The target is acylphosphatase from Brachyspira.

Target sequence: MFRVNILLKGRVQGVGFRYYAKQTADAMNIAGKVWNNYDGSVEIEAYIKTKNEIEEFVAKMKKGSPMSSIKEANVVVLASDPPLEESFEIDN

Starting nanobody, numbered sequentially along the chain: EVQLVESGGGLVQPGRSLTLSCAASGFLISDYDTGWYRQAPGKQRELVAAIDRGFTVEADSVKGRFTISRDNAKNSIYLQMNSLRPEDTALYYCAALNRETYELYWGQGTQVTVSS

Structure prediction before any mutation:
């Protein structure tokens, strides 16, 4: 299993992005969380089983919600044990 | 031929600092996601910190105390460990993940023991 952290910059707060991320993760059975950072960015922590699912999820996060505009995306992927919680939550 | 070699572990008193180093050979760490893990006796291995191109993440348990950094010219990553606690006692591993293949490389580990 992989831990995937994504940092998104641009017009990403106040545009339904965190709900979009939760909907996407729930549809893919991905556990984790999404939150707003103080600097206006949005950050995601996701626990994903396969390379193909990582690439799909990251691509969907980079595409963003209809009202969002992603100007920069940073991604870190490393191996991880399964998370304690199996849900994806909006944290804030 | 690919190797990751950790160093800098040891026995330290609570509240003190320690710096771990990880030297990579056989590949360029700039092409990899890299990080530190730890495993305490009887516990699962956990991610401590990870870095790629200036984006860093830390486990909640070490946030504000540990700092990961990377020096691409020296092909090395580092973990600065401040305000050490007995709970930080573990075998610390360096790891690197190939972004294209998802192949994962591990070091042998360096022991950190925090005890009064």
């Amino acid at each position: 299993m992989f831990r995937v952290n994504i940092l998104l910059k641009g017009r990403v707060q106040g545009v339904g992005f965190r709900y979009y991320a939760k909907q996407t993760a729930d549809a893919m059975n991905i556990a984790g969380k999404v939150w707003n950072n103080y600097d206006g960015s949005v950050e995601i922590e996701a626990y994903i089983k396969t390379k193909n699912e990582i690439e799909e999820f990251v691509a969907k996060m980079k595409k963003g919600s209809p009202m969002s505009s992603i100007k920069e995306a940073n991604v870190v992927v490393l191996a991880s044990d399964p998370p304690l919680e199996e849900s994806f939550e909006i944290d804030n | 031929e690919v190797q990751l070699v950790e160093s800098g572990g040891g026995l330290v008193q609570p509240g003190r600092s320690l710096t771990l180093s990880c030297a990579a050979s056989g590949f360029l760490i700039s092409d990899y996601d890299t990080g530190w893990y730890r495993q305490a006796p009887g516990k699962q291995r956990e991610l401590v910190a990870a870095i790629d191109r200036g984006f860093t993440v830390e486990a909640d348990s070490v946030k504000g105390r540990f700092t990961i950094s990377r020096d691409n010219a020296k092909n090395s990553i580092y973990l600065q460990m401040n305000s050490l606690r007995p709970e930080d006692t573990a075998l610390y591993y360096c790891a690197a993940l190939n972004r294209e293949t998802y192949e994962l490389y591990w070091g042998q580990g360096t022991q950190v023991t925090v005890s009064s």

All structures and binding outcomes here are computed predictions, and none comes from an experiment.

## Step 1: Phe55→Ile

The binder's Phe55, in CDR2, lies across target strand residues Asn5, Ile6, Leu7, Glu43, Asn74, Val75 and Val76. Would Phe55→Ile be expected to raise or lower binding relative to the starting sequence?

Lower it, most likely. No reliable pose emerges, so contacts cannot explain the loss in this background. The start remains the parent sequence, on which further substitutions are made.

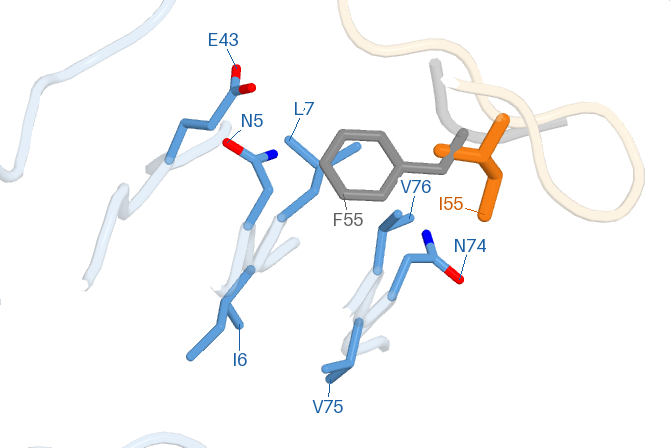
Phe55→Ile, with the old side chain gray, the new one orange, and target residues including Asn5, Leu7 and Val76 blue. Only one of the repeated predictions is pictured each time, with dashes for its possible hydrogen bonds; a bond that most other predictions lack is treated as absent in the text.

## Step 2: Ala50→Tyr

Ala50 in CDR2 rests against target Leu78. True or false: the Ala50→Tyr variant would outperform the parent sequence.

False, it is predicted to underperform badly. The variant cannot be placed with confidence, perhaps because a ring does not fit where a methyl group sat.

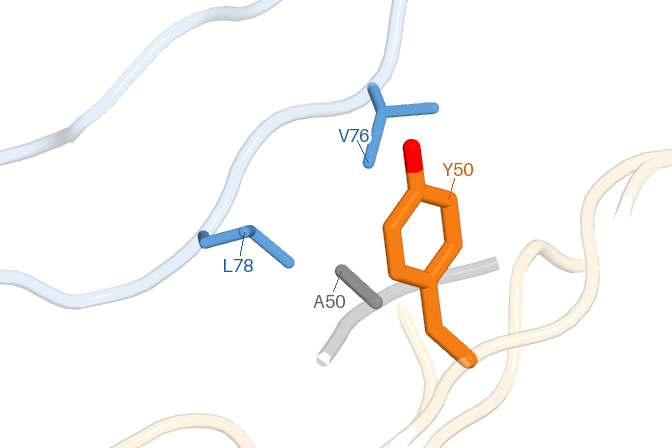
Ala50→Tyr beside target Val76 and Leu78.

## Step 3: Asp33→Phe/Thr34→Val/Phe55→Met

In CDR1, Asp33 touches target Val76 and Val77 and hydrogen-bonds to the latter's backbone, while Thr34 grazes target Leu78. The binder's Phe55 covers the strand patch. Does Asp33→Phe/Thr34→Val/Phe55→Met improve or worsen binding?

It improves predicted binding and becomes the parent sequence. Phe33 meets both valines without the hydrogen bond, Val34 makes no steady contact, and Met55 covers the patch except for Glu43. Target Leu78 now meets framework Leu47 instead of Tyr37. A nonpolar ring plausibly suits the valines, but no single substitution can take the credit.

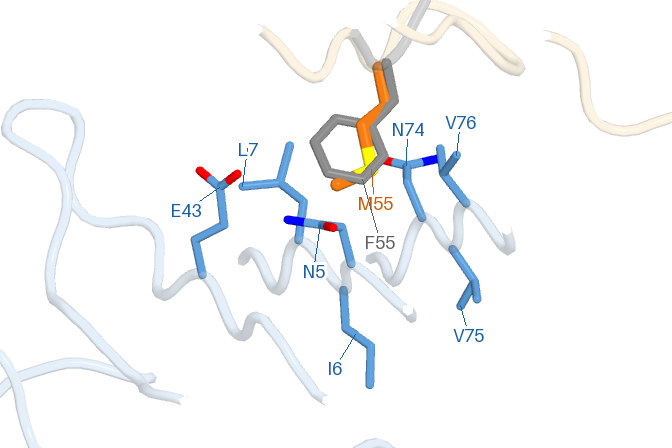
Phe55→Met among target residues including Asn5, Leu7 and Val76.

## Step 4: Arg53→Pro

Arg53 in CDR2 only brushes target Asn74. Would Arg53→Pro be expected to raise or lower binding?

Raise it, most likely, and the substitution is carried forward. Pro53 also just brushes Asn74, but binder Asp52 now meets target Val76, and binder Met55 reaches target Glu43. Proline may stiffen the loop in a shape that positions its neighbors well.

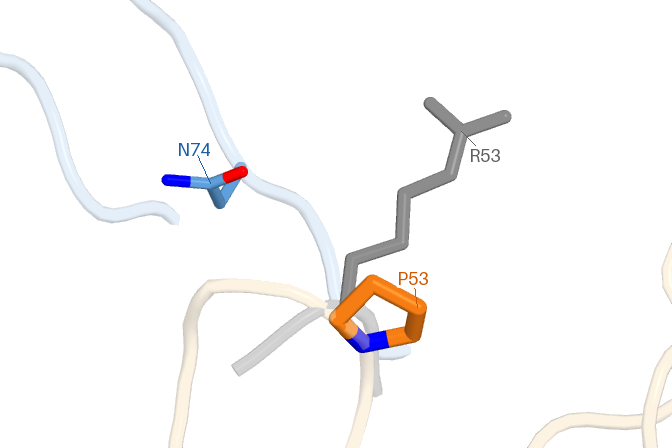
Arg53→Pro near target Asn74.

## Step 5: Phe33→Ser

The binder's Phe33 covers target Val76 and Val77. True or false: Phe33→Ser would outperform the parent sequence.

False, it is predicted to underperform. Ser33 only skims target Val76, Val77 and Leu78, and is probably too small and polar to replace the ring.

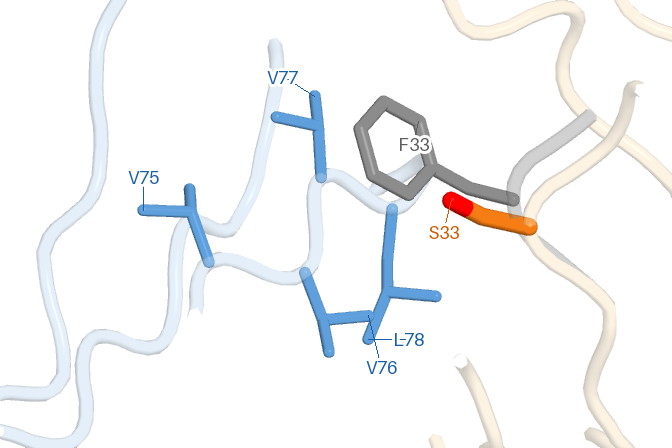
Phe33→Ser opposite target Val75 through Leu78.

## Step 6: Pro53→Gly

The binder's Pro53 makes glancing contact with target Asn74. Does Pro53→Gly improve or worsen binding?

It worsens predicted binding. Gly53 has no lasting target contact, and binder Asp52 loses target Val76, although binder Val57 gains it. A more flexible loop may hold its binding shape less well.

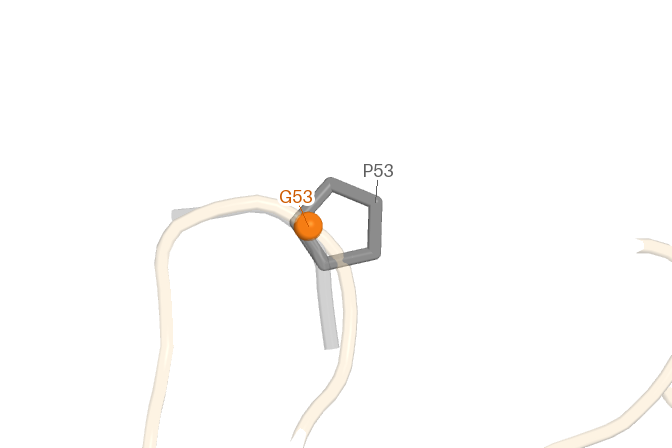
Pro53→Gly, with no target residue close enough to be drawn.

## Step 7: Tyr102→Glu

Tyr102 in CDR3 nestles against target Phe2, Lys51, Ile54 and Val77, where helix meets strands. Would Tyr102→Glu be expected to raise or lower binding?

Lower it, most likely, and sharply. No dependable pose is found. Despite the nearby lysine, this largely nonpolar site probably suits a ring far better than a carboxylate.

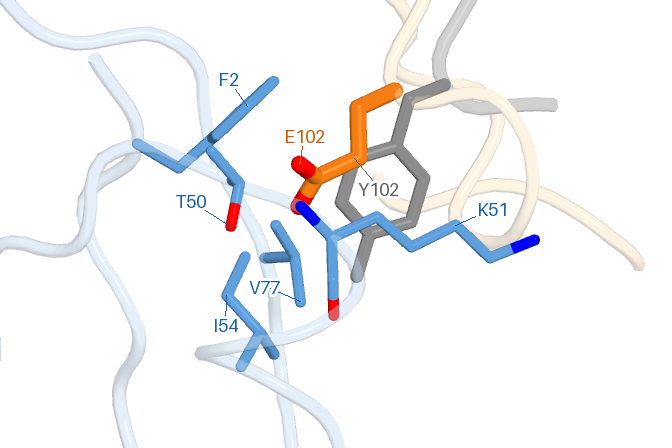
Tyr102→Glu laid onto the parent's pose, near target Phe2, Lys51, Ile54 and Val77.

## Step 8: Glu100→Thr

Glu100 in CDR3 hydrogen-bonds through its backbone to target Lys51. True or false: Glu100→Thr would outperform the parent sequence.

False, the two are predicted to roughly tie, so the parent stays. Thr100 keeps the bond, while binder Met55 loses target Glu43. The side chain likely matters little because the main chain makes the contact.

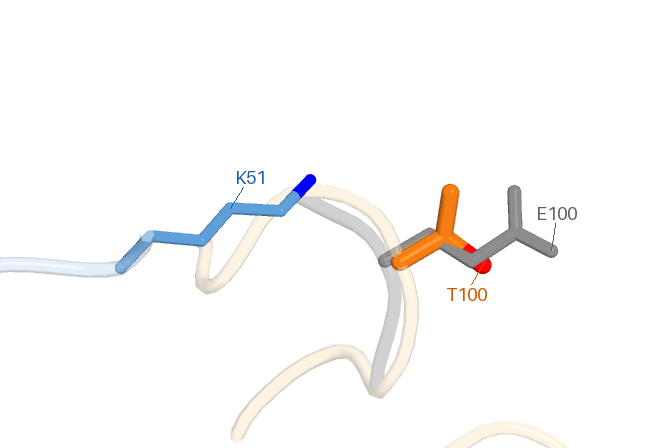
Glu100→Thr beside target Lys51.

## Step 9: Pro53→Val

The binder's Pro53 lies just within reach of target Asn74. Does Pro53→Val improve or worsen binding?

It worsens modelled binding. Val53 still grazes Asn74, but binder Asp52 again loses target Val76. This suggests that proline contributes backbone constraint more than nonpolar bulk.

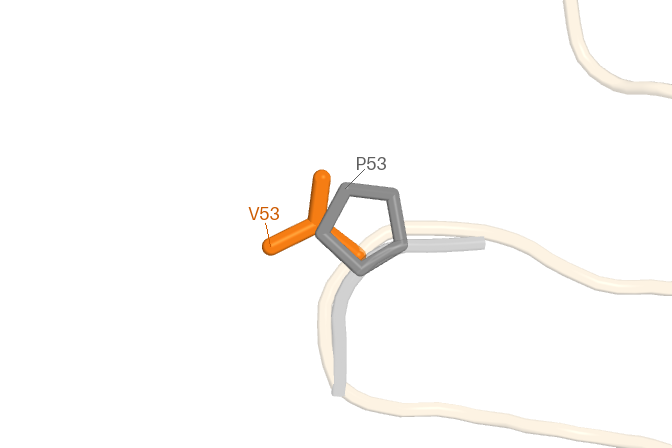
Pro53→Val, with no target residue near enough to show.

## Step 10: Gly54→Tyr

Gly54 in CDR2 lightly touches target Leu7 and Asn74. Would Gly54→Tyr be expected to raise or lower binding?

Lower it, most likely, even though Tyr54 settles against Asn74. The contacts do not explain the loss; the loop may need backbone angles that glycine adopts more easily.

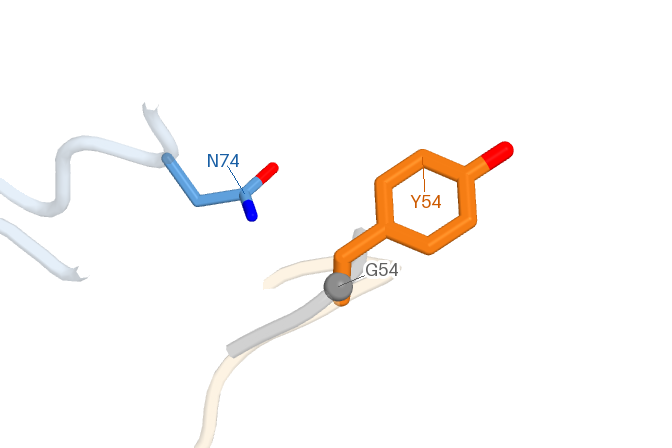
Gly54→Tyr beside target Asn74.

## Step 11: Tyr102→Gly

The binder's Tyr102 bridges target Phe2, Lys51, Ile54 and Val77. True or false: Tyr102→Gly would outperform the parent sequence.

False, it is predicted to fall far short, with no trustworthy pose. Glycine adds no charge, so losing the ring seems damaging in itself, though extra flexibility could contribute.

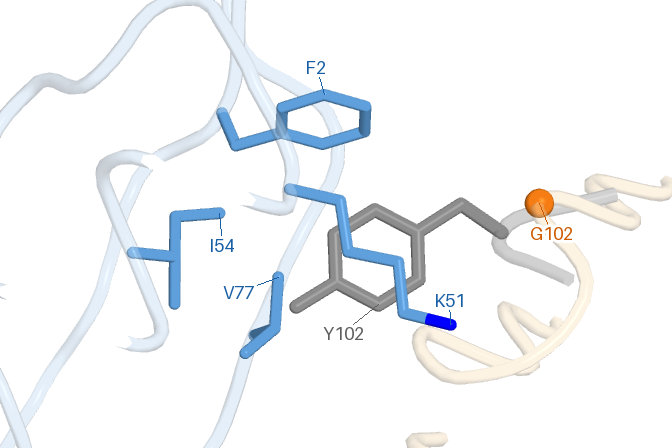
Tyr102→Gly laid onto the parent's pose, with target Phe2, Lys51, Ile54 and Val77.

## Step 12: Phe33→Ile

The ring of binder Phe33 rests on target Val76 and Val77. Does Phe33→Ile improve or worsen binding?

It greatly worsens predicted binding and leaves the pose uncertain. Being nonpolar is apparently not enough: isoleucine branches next to the backbone and may fit poorly where a flat ring lies comfortably.

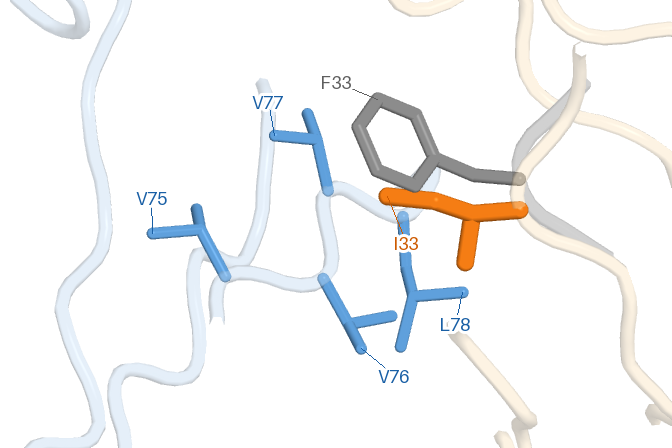
Phe33→Ile laid onto the parent's pose, opposite target Val75 through Leu78.

## Step 13: Phe33→Gln/Met55→Phe/Tyr102→Arg

Binder Phe33 covers the target's Val76 and Val77, Met55 its patch around Leu7, and Tyr102 its site around Phe2. Would Phe33→Gln/Met55→Phe/Tyr102→Arg be expected to raise or lower binding?

Lower it, most likely by a wide margin, and no convincing pose emerges. Losing the rings at 33 and 102 is a plausible cause, but the three effects cannot be separated.

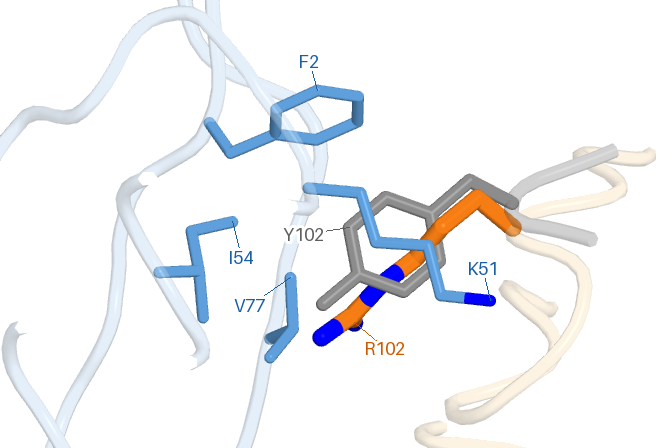
Tyr102→Arg laid onto the parent's pose, near target Phe2, Lys51, Ile54 and Val77.

## Step 14: Glu100→Asp

The backbone of binder Glu100 hydrogen-bonds to target Lys51. True or false: Glu100→Asp would outperform the parent sequence.

False, they are predicted to be about level, and Glu100 stays. As with threonine, the bond survives and binder Met55 loses target Glu43, again suggesting a tolerant position.

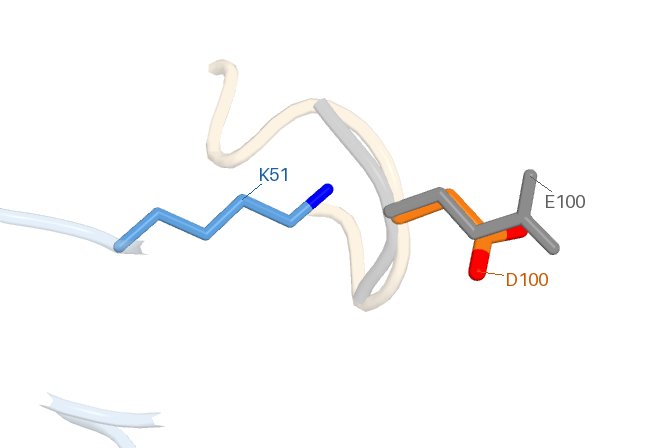
Glu100→Asp beside target Lys51.

## Step 15: Phe33→Tyr/Pro53→Ser/Met55→Arg

In the binder, Phe33 meets target Val76 and Val77, Pro53 grazes target Asn74, and Met55 spans the strand patch. Does Phe33→Tyr/Pro53→Ser/Met55→Arg improve or worsen binding?

It worsens computed binding. Tyr33 keeps both valines, and Ser53 has no stable contact. Arg55 forms a salt bridge with target Glu43, hydrogen-bonds to the target backbone at Asn5 and Asn74, and lies against Asn5, Leu7 and Val76. These polar bonds may not repay the cost of losing proline or partly burying a charge, though no substitution is isolated here.

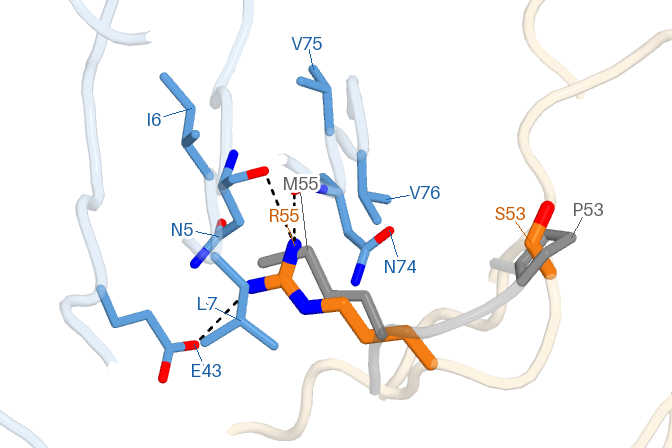
Met55→Arg and Pro53→Ser, with target residues including Asn5, Glu43 and Asn74.

## Step 16: Phe33→Val

The binder's Phe33 sits over target Val76 and Val77. Would Phe33→Val be expected to raise or lower binding?

Lower it, most likely, and steeply, with no reliable pose. Valine and isoleucine both cost more than serine, which suggests that branching near the backbone adds to the penalty of losing the ring.

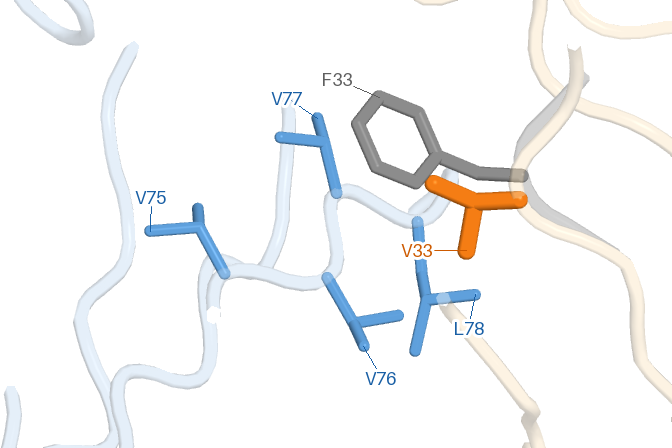
Phe33→Val laid onto the parent's pose, opposite target Val75 through Leu78.

## Step 17: Met55→Ile

The binder's Met55 touches target Asn5, Ile6, Leu7, Glu43, Asn74 and Val76. True or false: Met55→Ile would outperform the parent sequence.

True, it is predicted to outperform it, and it is kept. Ile55 gives up target Glu43, gains Val75 and retains the rest. Isoleucine loses to phenylalanine in step 1, but both the comparison and the background differ here. Its compact nonpolar shape may fit well once positions 33, 34 and 53 have changed.

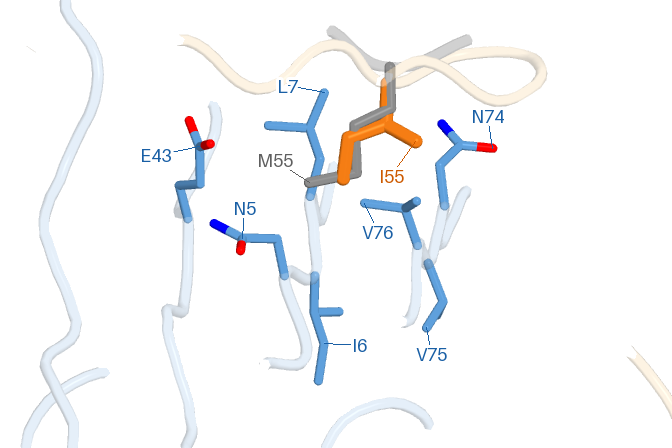
Met55→Ile among target residues including Asn5, Leu7, Val75 and Val76.

## The resulting nanobody

The best design overall carries Asp33→Phe/Thr34→Val/Arg53→Pro/Phe55→Ile. It is predicted to bind far better than the start, with moderate confidence in the modelled interface.

Its sequence: EVQLVESGGGLVQPGRSLTLSCAASGFLISDYFVGWYRQAPGKQRELVAAIDPGITVEADSVKGRFTISRDNAKNSIYLQMNSLRPEDTALYYCAALNRETYELYWGQGTQVTVSS

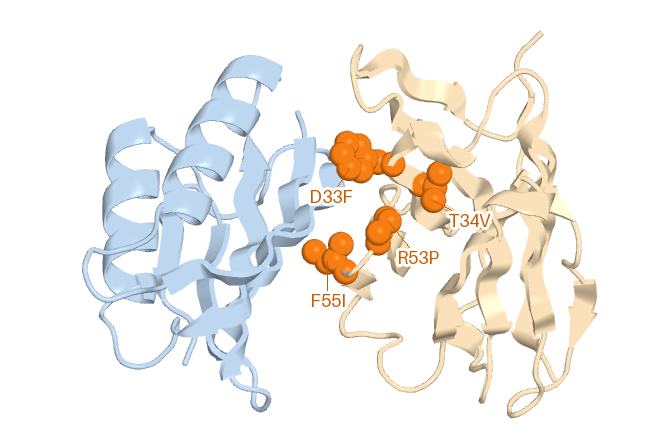
The whole final complex, with the target pale blue, the binder pale orange, and side chains that differ from the start as orange spheres.

## What this target wants from a binder

The predictions favor well-shaped, largely nonpolar side chains against the target's strands and adjoining helix. Three binder positions carry much of the interface: phenylalanine at 33 over target Val76 and Val77, tyrosine at 102 against target Phe2, Lys51, Ile54 and Val77, and a nonpolar residue at 55 across the patch around target Leu7 and Val76. There, isoleucine is preferred to methionine in the final background.

Around these, the predictions favor keeping the binder's small Ala50 and its Pro53 and Gly54, which probably shape CDR2. Position 100 bonds through its backbone and accepts glutamate, aspartate or threonine about equally.

They argue against serine and especially valine or isoleucine at 33, tyrosine at 50 or 54, replacing the proline at 53, and removing the ring at 102. Extra contacts, even a salt bridge, do not guarantee better predicted binding.